Engineer: The target is a bacterial acylphosphatase, with this sequence: METRCYTVTGRVQGVGFRFTARQTARKLEIKGWVRNNPDGSVTVLAHAERHALDALESFLQRGPYGARVDGVDVEIVENTDVGEEFHVRH

The starting minibinder is: DIEEFKNDTEDFLEGAEFHIKEIYKAVKNGSDESYLMFILSLFINYIYEFYESLQDYAKKAFA

A model of the two together, with the target as the first chain:
Amino acid sequence: METRCYTVTGRVQGVGFRFTARQTARKLEIKGWVRNNPDGSVTVLAHAERHALDALESFLQRGPYGARVDGVDVEIVENTDVGEEFHVRH
Amino acid sequence: DIEEFKNDTEDFLEGAEFHIKEIYKAVKNGSDESYLMFILSLFINYIYEFYESLQDYAKKAFA
């Protein structure tokens, strides 16, 4: 189990990114949250087994139809409050 | 739990509007049938994702 913090840049807001990311995370049994940032990027905090996180990462790099993902920055983090589910956060 | 569903619904609606506008643009621009059927299939799958979210909410609310 580990926790990754992704910062996704590009045209990633207004295209269903948060909704699709949440559904993807739930299918993979990933805990954490997704949030739109004021600068137009999206932050995804994800806690799961590595194979599940690798699958989520592949989705984030692809993006849903209509998104244009310009970059995915990843940082491994500790001591996160992720709870039991995957949430949308403000 | 209801708050999570409300947030899901708001995010879904934002993406749904985007998908519908893209389909309208494709029709207006005279896109070929294969492309129209493709983007329609993506939108149908997007709607199915929301159906699953609704099912999850209902299961938790009435469990």
């Amino acid at each position: 189990m580990e926790t990754r913090c992704y910062t996704v840049t590009g045209r990633v807001q207004g295209v269903g990114f948060r909704f699709t990311a949440r559904q993807t995370a739930r299918k993979l049994e990933i805990k954490g949250w997704v949030r739109n940032n004021p600068d137009g990027s999206v932050t995804v905090l994800a806690h799961a087994e590595r194979h599940a996180l690798d699958a989520l990462e592949s989705f984030l790099q692809r993006g849903p139809y209509g998104a244009r993902v310009d970059g995915v920055d990843v940082e491994i983090v500790e001591n996160t409050d992720v709870g039991e589910e995957f949430h949308v956060r403000h | 739990d209801i708050e999570e569903f409300k947030n899901d619904t708001e995010d879904f609606l934002e993406g749904a509007e985007f998908h519908i506008k893209e389909i309208y643009k494709a029709v207006k621009n005279g896109s070929d049938e294969s492309y129209l059927m493709f983007i329609l299939s993506l939108f149908i799958n997007y709607i199915y994702e929301f159906y699953e979210s609704l099912q999850d909410y209902a299961k938790k609310a009435f469990a």

Analyst: Every structure and every effect on binding discussed here is a computed prediction, not a measurement.

Engineer: The first candidate changes Y to W at position 46, in the binder's second helix, where the tyrosine rests against target F19. Does that undermine what the starting design already does well?

Analyst: Yes, it is predicted to bind more weakly, so the start remains the parent sequence. The model cannot place the variant on the target with confidence. Tryptophan is still aromatic, but its double ring may be too broad for the space beside F19.

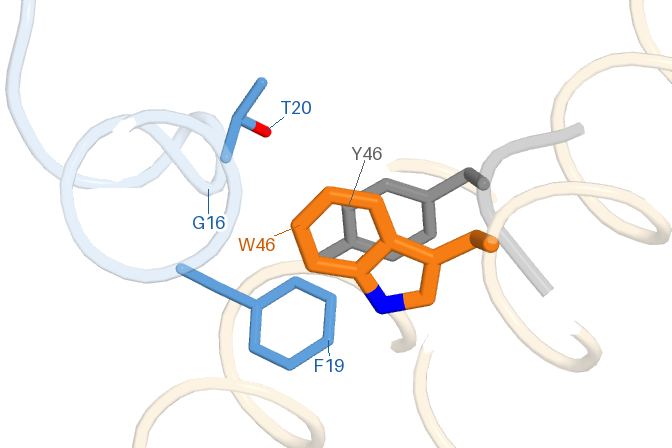
Y to W at position 46 near target G16, F19 and T20, with the old side chain gray, the new one orange and target residues blue. These views use one predicted model apiece and draw its polar contacts as dashes; some don't hold up in repeat predictions, and the text doesn't count them.

Engineer: Next is F to D at position 18, in the first helix. The phenylalanine lies against target V15 and G66. What is the expected outcome relative to the parent sequence?

Analyst: Binding is likely impaired, and we keep F18. No reliable bound arrangement emerges. Those target loop residues offer an uncharged surface that a flat ring can cover, whereas aspartate is short and costly to strip of water, so it is probably a poor substitute.

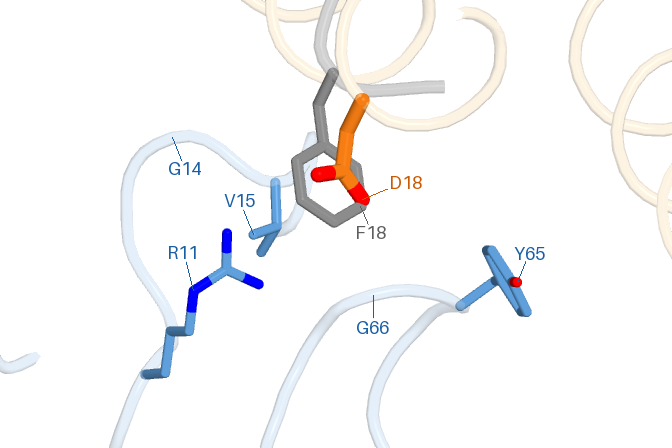
F to D at position 18, with target R11, G14, V15, Y65 and G66.

Engineer: Binder E4 forms a salt bridge with target R22 and a hydrogen bond to H87, but also sits near the target's like-charged E85. Is binding impaired by E to Y at position 4?

Analyst: No, it is predicted to be preserved, though with no gain the mutation is not kept. The tyrosine leans on target H87, and binder E14 picks up a salt bridge with target R18. Giving up E4's polar bonds may be roughly offset by the new contacts and by relief of the repulsion.

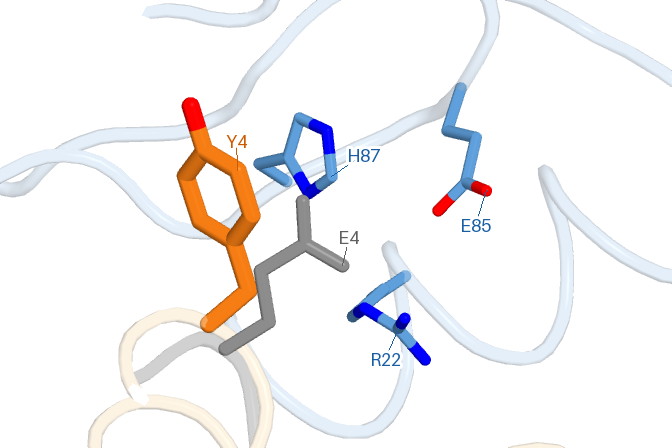
E to Y at position 4, with target R22, E85 and H87.

Engineer: Now Y to V at position 35, in the second helix, where the tyrosine hydrogen-bonds to target Y65. Does this variant hold on more tightly?

Analyst: Seemingly not; its modelled grip stays similar, and the parent sequence stands. The valine makes no lasting contact with the target, while the salt bridge from binder E14 to target R18 appears again. The lost hydrogen bond probably contributes little, as is common when water can take a partner's place.

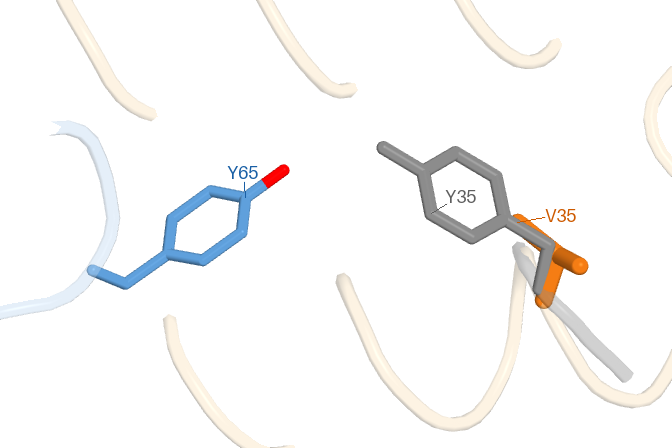
Y to V at position 35, with target Y65.

Engineer: Binder D11, in the first helix, touches target R18, F19 and V88 and pairs with the charge on R18. Would D to W at position 11 be a step backward?

Analyst: Yes, predicted binding worsens sharply, so it is discarded. The complex becomes too uncertain to read contacts from. My inference is that the largest side chain cannot fit among those target residues without pushing the helix away.

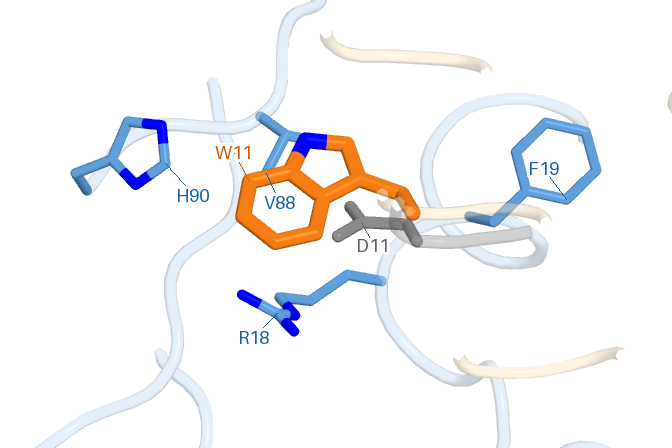
D to W at position 11, with target R18, F19, V88 and H90.

Engineer: Its neighbour in the binder, F12, presses on target F19. Is the variant with F to L at position 12 predicted to bind more strongly?

Analyst: No, it appears to bind far more weakly, and F12 stays. The model finds no convincing way to dock it. Leucine is hydrophobic too, but smaller and not flat, which suggests that the site depends on the particular fit of one ring against another.

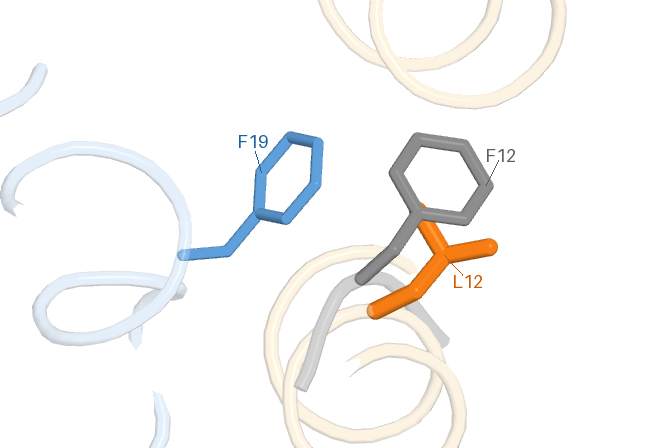
F to L at position 12, with target F19.

Engineer: Binder S53, in the second helix, only grazes target F19, R22, Q23 and R26. Does S to V at position 53 undermine what the parent sequence does well?

Analyst: No, the prediction is that it builds on it, and this becomes the parent sequence. The valine settles against target F19, plausibly extending the hydrophobic cover around that ring where serine was too small and polar.

Other contacts shift too. Binder N7 meets target H90, binder E14 pairs with target R18, and binder E49 hydrogen-bonds to target Q23. Meanwhile, binder E4 loses its salt bridge to target R22, binder D11 its contact with target F19, and binder D56 its packing against target R26.

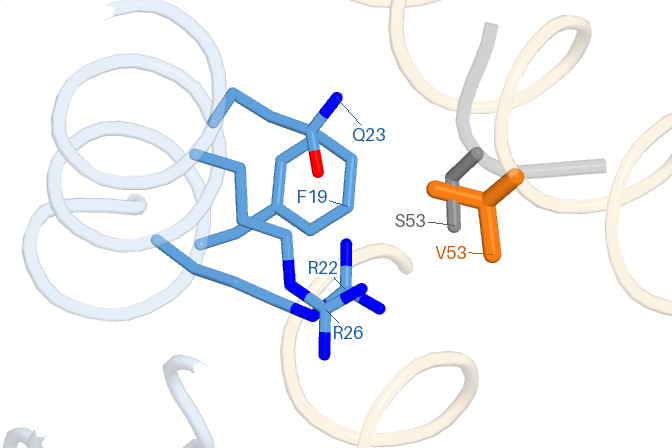
S to V at position 53, with target F19, R22, Q23 and R26.

Engineer: In this parent sequence, D11 touches target R18 and V88, with a salt bridge to R18 and a hydrogen bond to H90. What should we expect from D to L at position 11?

Analyst: Binding is likely impaired, so we don't carry it forward. Leucine contacts target R18, F19 and V88 without the polar bonds, and binder H19 gains contact with target Y65. However, binder E4 loses its hydrogen bond to target H87, and binder N7 and D8 stop packing against target H90 and R22, respectively. Leucine may take up enough room to unseat that end of the helix.

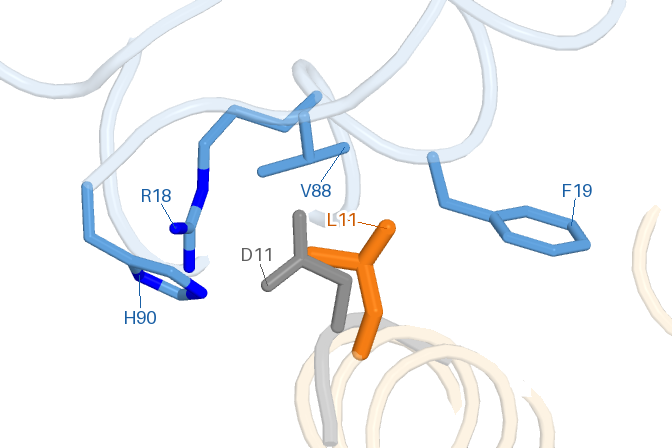
D to L at position 11, with target R18, F19, V88 and H90.

Engineer: Take F to Y at position 12, the binder ring that meets target F19. Is binding impaired by that?

Analyst: Yes, severely, according to the prediction, and the parent sequence is unchanged. There is no trustworthy bound structure to inspect. Tyrosine adds only a hydroxyl, which may crowd the site or be buried without a partner. Taken with the leucine result, this suggests both shape and nonpolar character matter here.

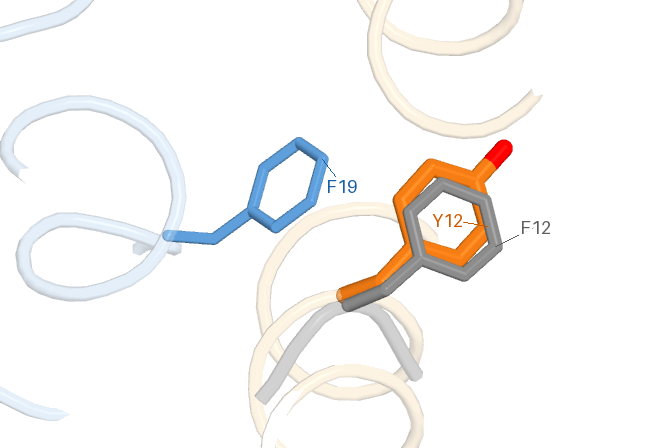
F to Y at position 12, with target F19.

Engineer: Binder F38, in the second helix, has no consistent contact with the target. With F to Y at position 38, does the binder hold on more tightly?

Analyst: Seemingly yes; predicted binding improves, and Y38 joins V53 in the parent sequence. The tyrosine makes no consistent contact either, so the interface doesn't explain the gain. An effect on the binder's own fold is possible, but that is conjecture.

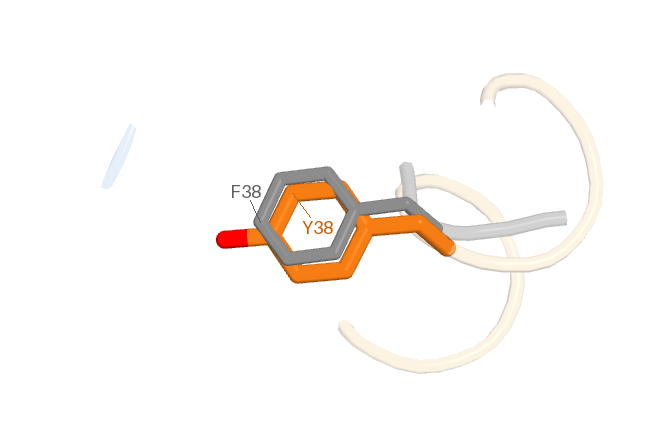
F to Y at position 38, with no target residue close enough to be drawn.

Engineer: With Y38 in place, binder D11 still touches target R18 and V88 and keeps its salt bridge to R18. Would D to L at position 11 be a step backward in this setting?

Analyst: Yes, modelled binding worsens again, and D11 stays. Leucine reaches target R18, F19 and V88, while binder Y46 gains contact with target G16 and binder E52 pairs with target K27. But binder E4, N7 and D8 lose the same contacts as before, which supports the idea that leucine disturbs how the first helix sits.

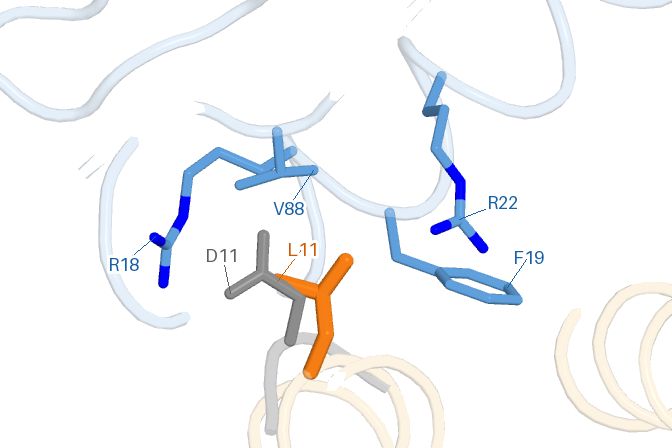
D to L at position 11, with target R18, F19, R22 and V88.

Engineer: Binder E49, in the second helix, lies against target F19 and Q23, hydrogen-bonds to Q23 and forms a salt bridge with K27. Is E to M at position 49 predicted to strengthen binding?

Analyst: No, it appears to weaken it, and E49 is retained. Methionine touches target F19, T20 and Q23 but makes neither polar bond. Binder E4 also trades its hydrogen bond to target H87 for a salt bridge with R22. Glutamate probably suits this spot because its carbon stem can lie against the ring while its charged tip reaches polar partners.

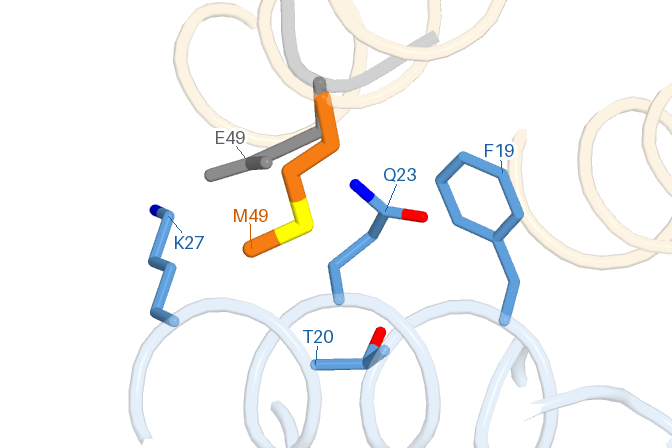
E to M at position 49, with target F19, T20, Q23 and K27.

Engineer: Binder N7, in the first helix, rests on target H90 and hydrogen-bonds to it. Does N to D at position 7 undermine the parent sequence's hold?

Analyst: Yes, it is expected to, so the mutation is dropped. The aspartate scarcely reaches target H90. It is nearly the same size as asparagine, so the likely cause is chemical: it cannot donate a hydrogen bond as the amide can, and it adds negative charge to an already acidic helix.

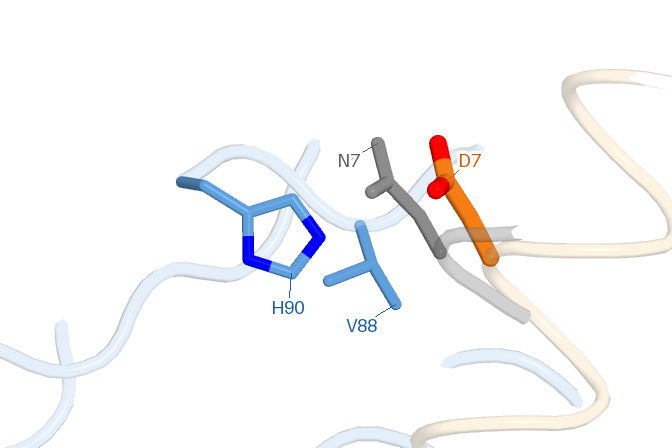
N to D at position 7, with target V88 and H90.

Engineer: What is the expected result of Y to M at position 46, where the binder's tyrosine sits against target F19?

Analyst: Binding is likely much impaired, and Y46 stays. Methionine still touches target F19, and binder H19 gains contact with target Y65. Yet binder V53 comes off target F19, and binder E49 loses its hydrogen bond to target Q23. Since tryptophan also fares worse, a single rigid ring may be the right size to brace the second helix here.

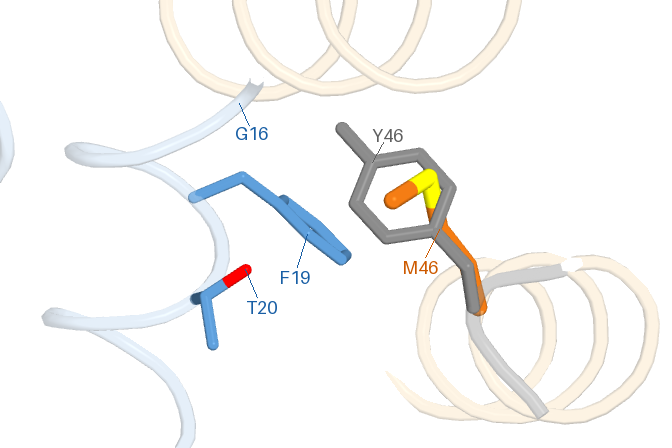
Y to M at position 46, with target G16, F19 and T20.

Engineer: Binder G15, in the first helix, only brushes target V15 and G16. Is binding impaired by G to T at position 15?

Analyst: Yes, the predicted loss is large, and we keep the glycine. The model no longer settles on a bound position. Having no side chain probably lets the helix approach the target loop closely, leaving no room for a branched threonine. A residue with little contact can still matter through the space it leaves.

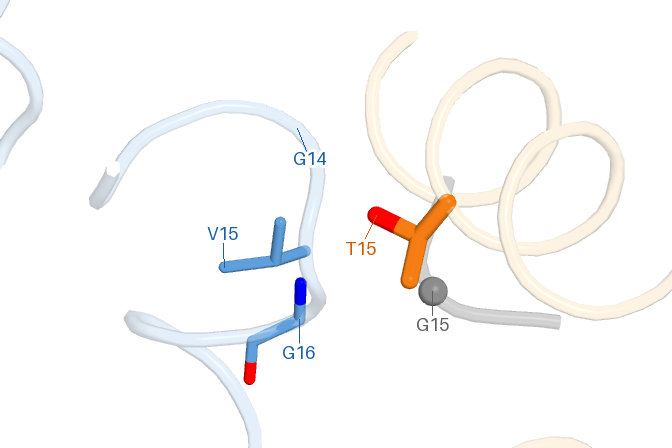
G to T at position 15, with target G14, V15 and G16.

Engineer: Consider D to V at position 11, replacing the aspartate that touches target R18 and V88 and pairs with R18. Does this variant hold on more tightly?

Analyst: Seemingly yes, by a wide predicted margin, and it becomes the parent sequence. Valine nestles against target R18, F19 and V88, and binder E10 gains a hydrogen bond to target H90. The salt bridge at position 11 is evidently dispensable. Leucine reaches the same target residues but displaces neighbouring contacts, and tryptophan is bulkier still, so the site seems to favor a compact hydrophobic side chain.

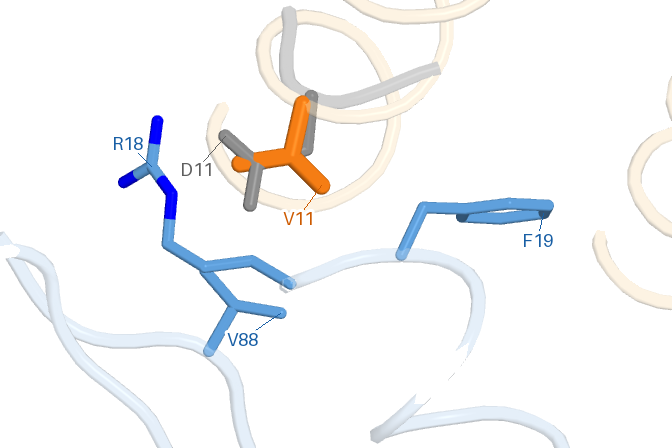
D to V at position 11, with target R18, F19 and V88.

Engineer: Which design comes out best overall?

Analyst: The one combining V11, Y38 and V53. It is predicted to bind far better than the start, with a confidently modelled interface. Its sequence is: DIEEFKNDTEVFLEGAEFHIKEIYKAVKNGSDESYLMYILSLFINYIYEFYEVLQDYAKKAFA

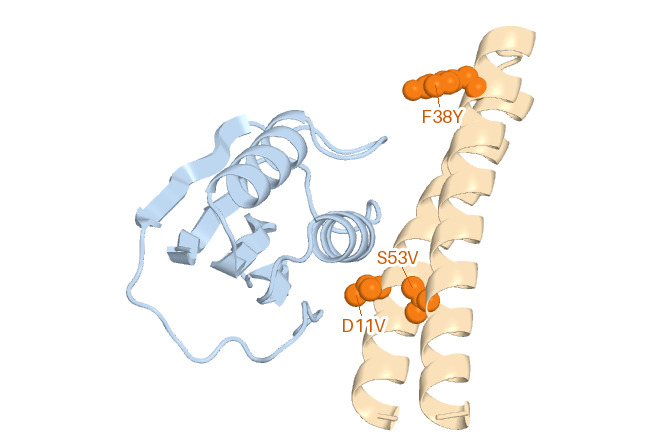
The whole final complex, with the target pale blue, the binder pale orange and the side chains that differ from the start as orange spheres.

Engineer: So what does this target want from a binder?

Analyst: The predictions favor a closely fitted hydrophobic collar around target F19. On the binder, that means valines at 11 and 53, phenylalanine at 12 and tyrosine at 46, with the untested F50 alongside. Against the target loops bearing V15 and G66, they favor glycine at binder position 15 and phenylalanine at 18.

At the edges, they favor binder E49 for target Q23 and K27, and binder N7 for target H90. Binder positions 4 and 35 tolerate the changes tried, and tyrosine is preferred at 38 for unclear reasons.

They argue against larger hydrophobic side chains at binder position 11, threonine at 15, aspartate at 7 or 18, methionine at 49, and even similar-looking replacements for the rings at 12 and 46.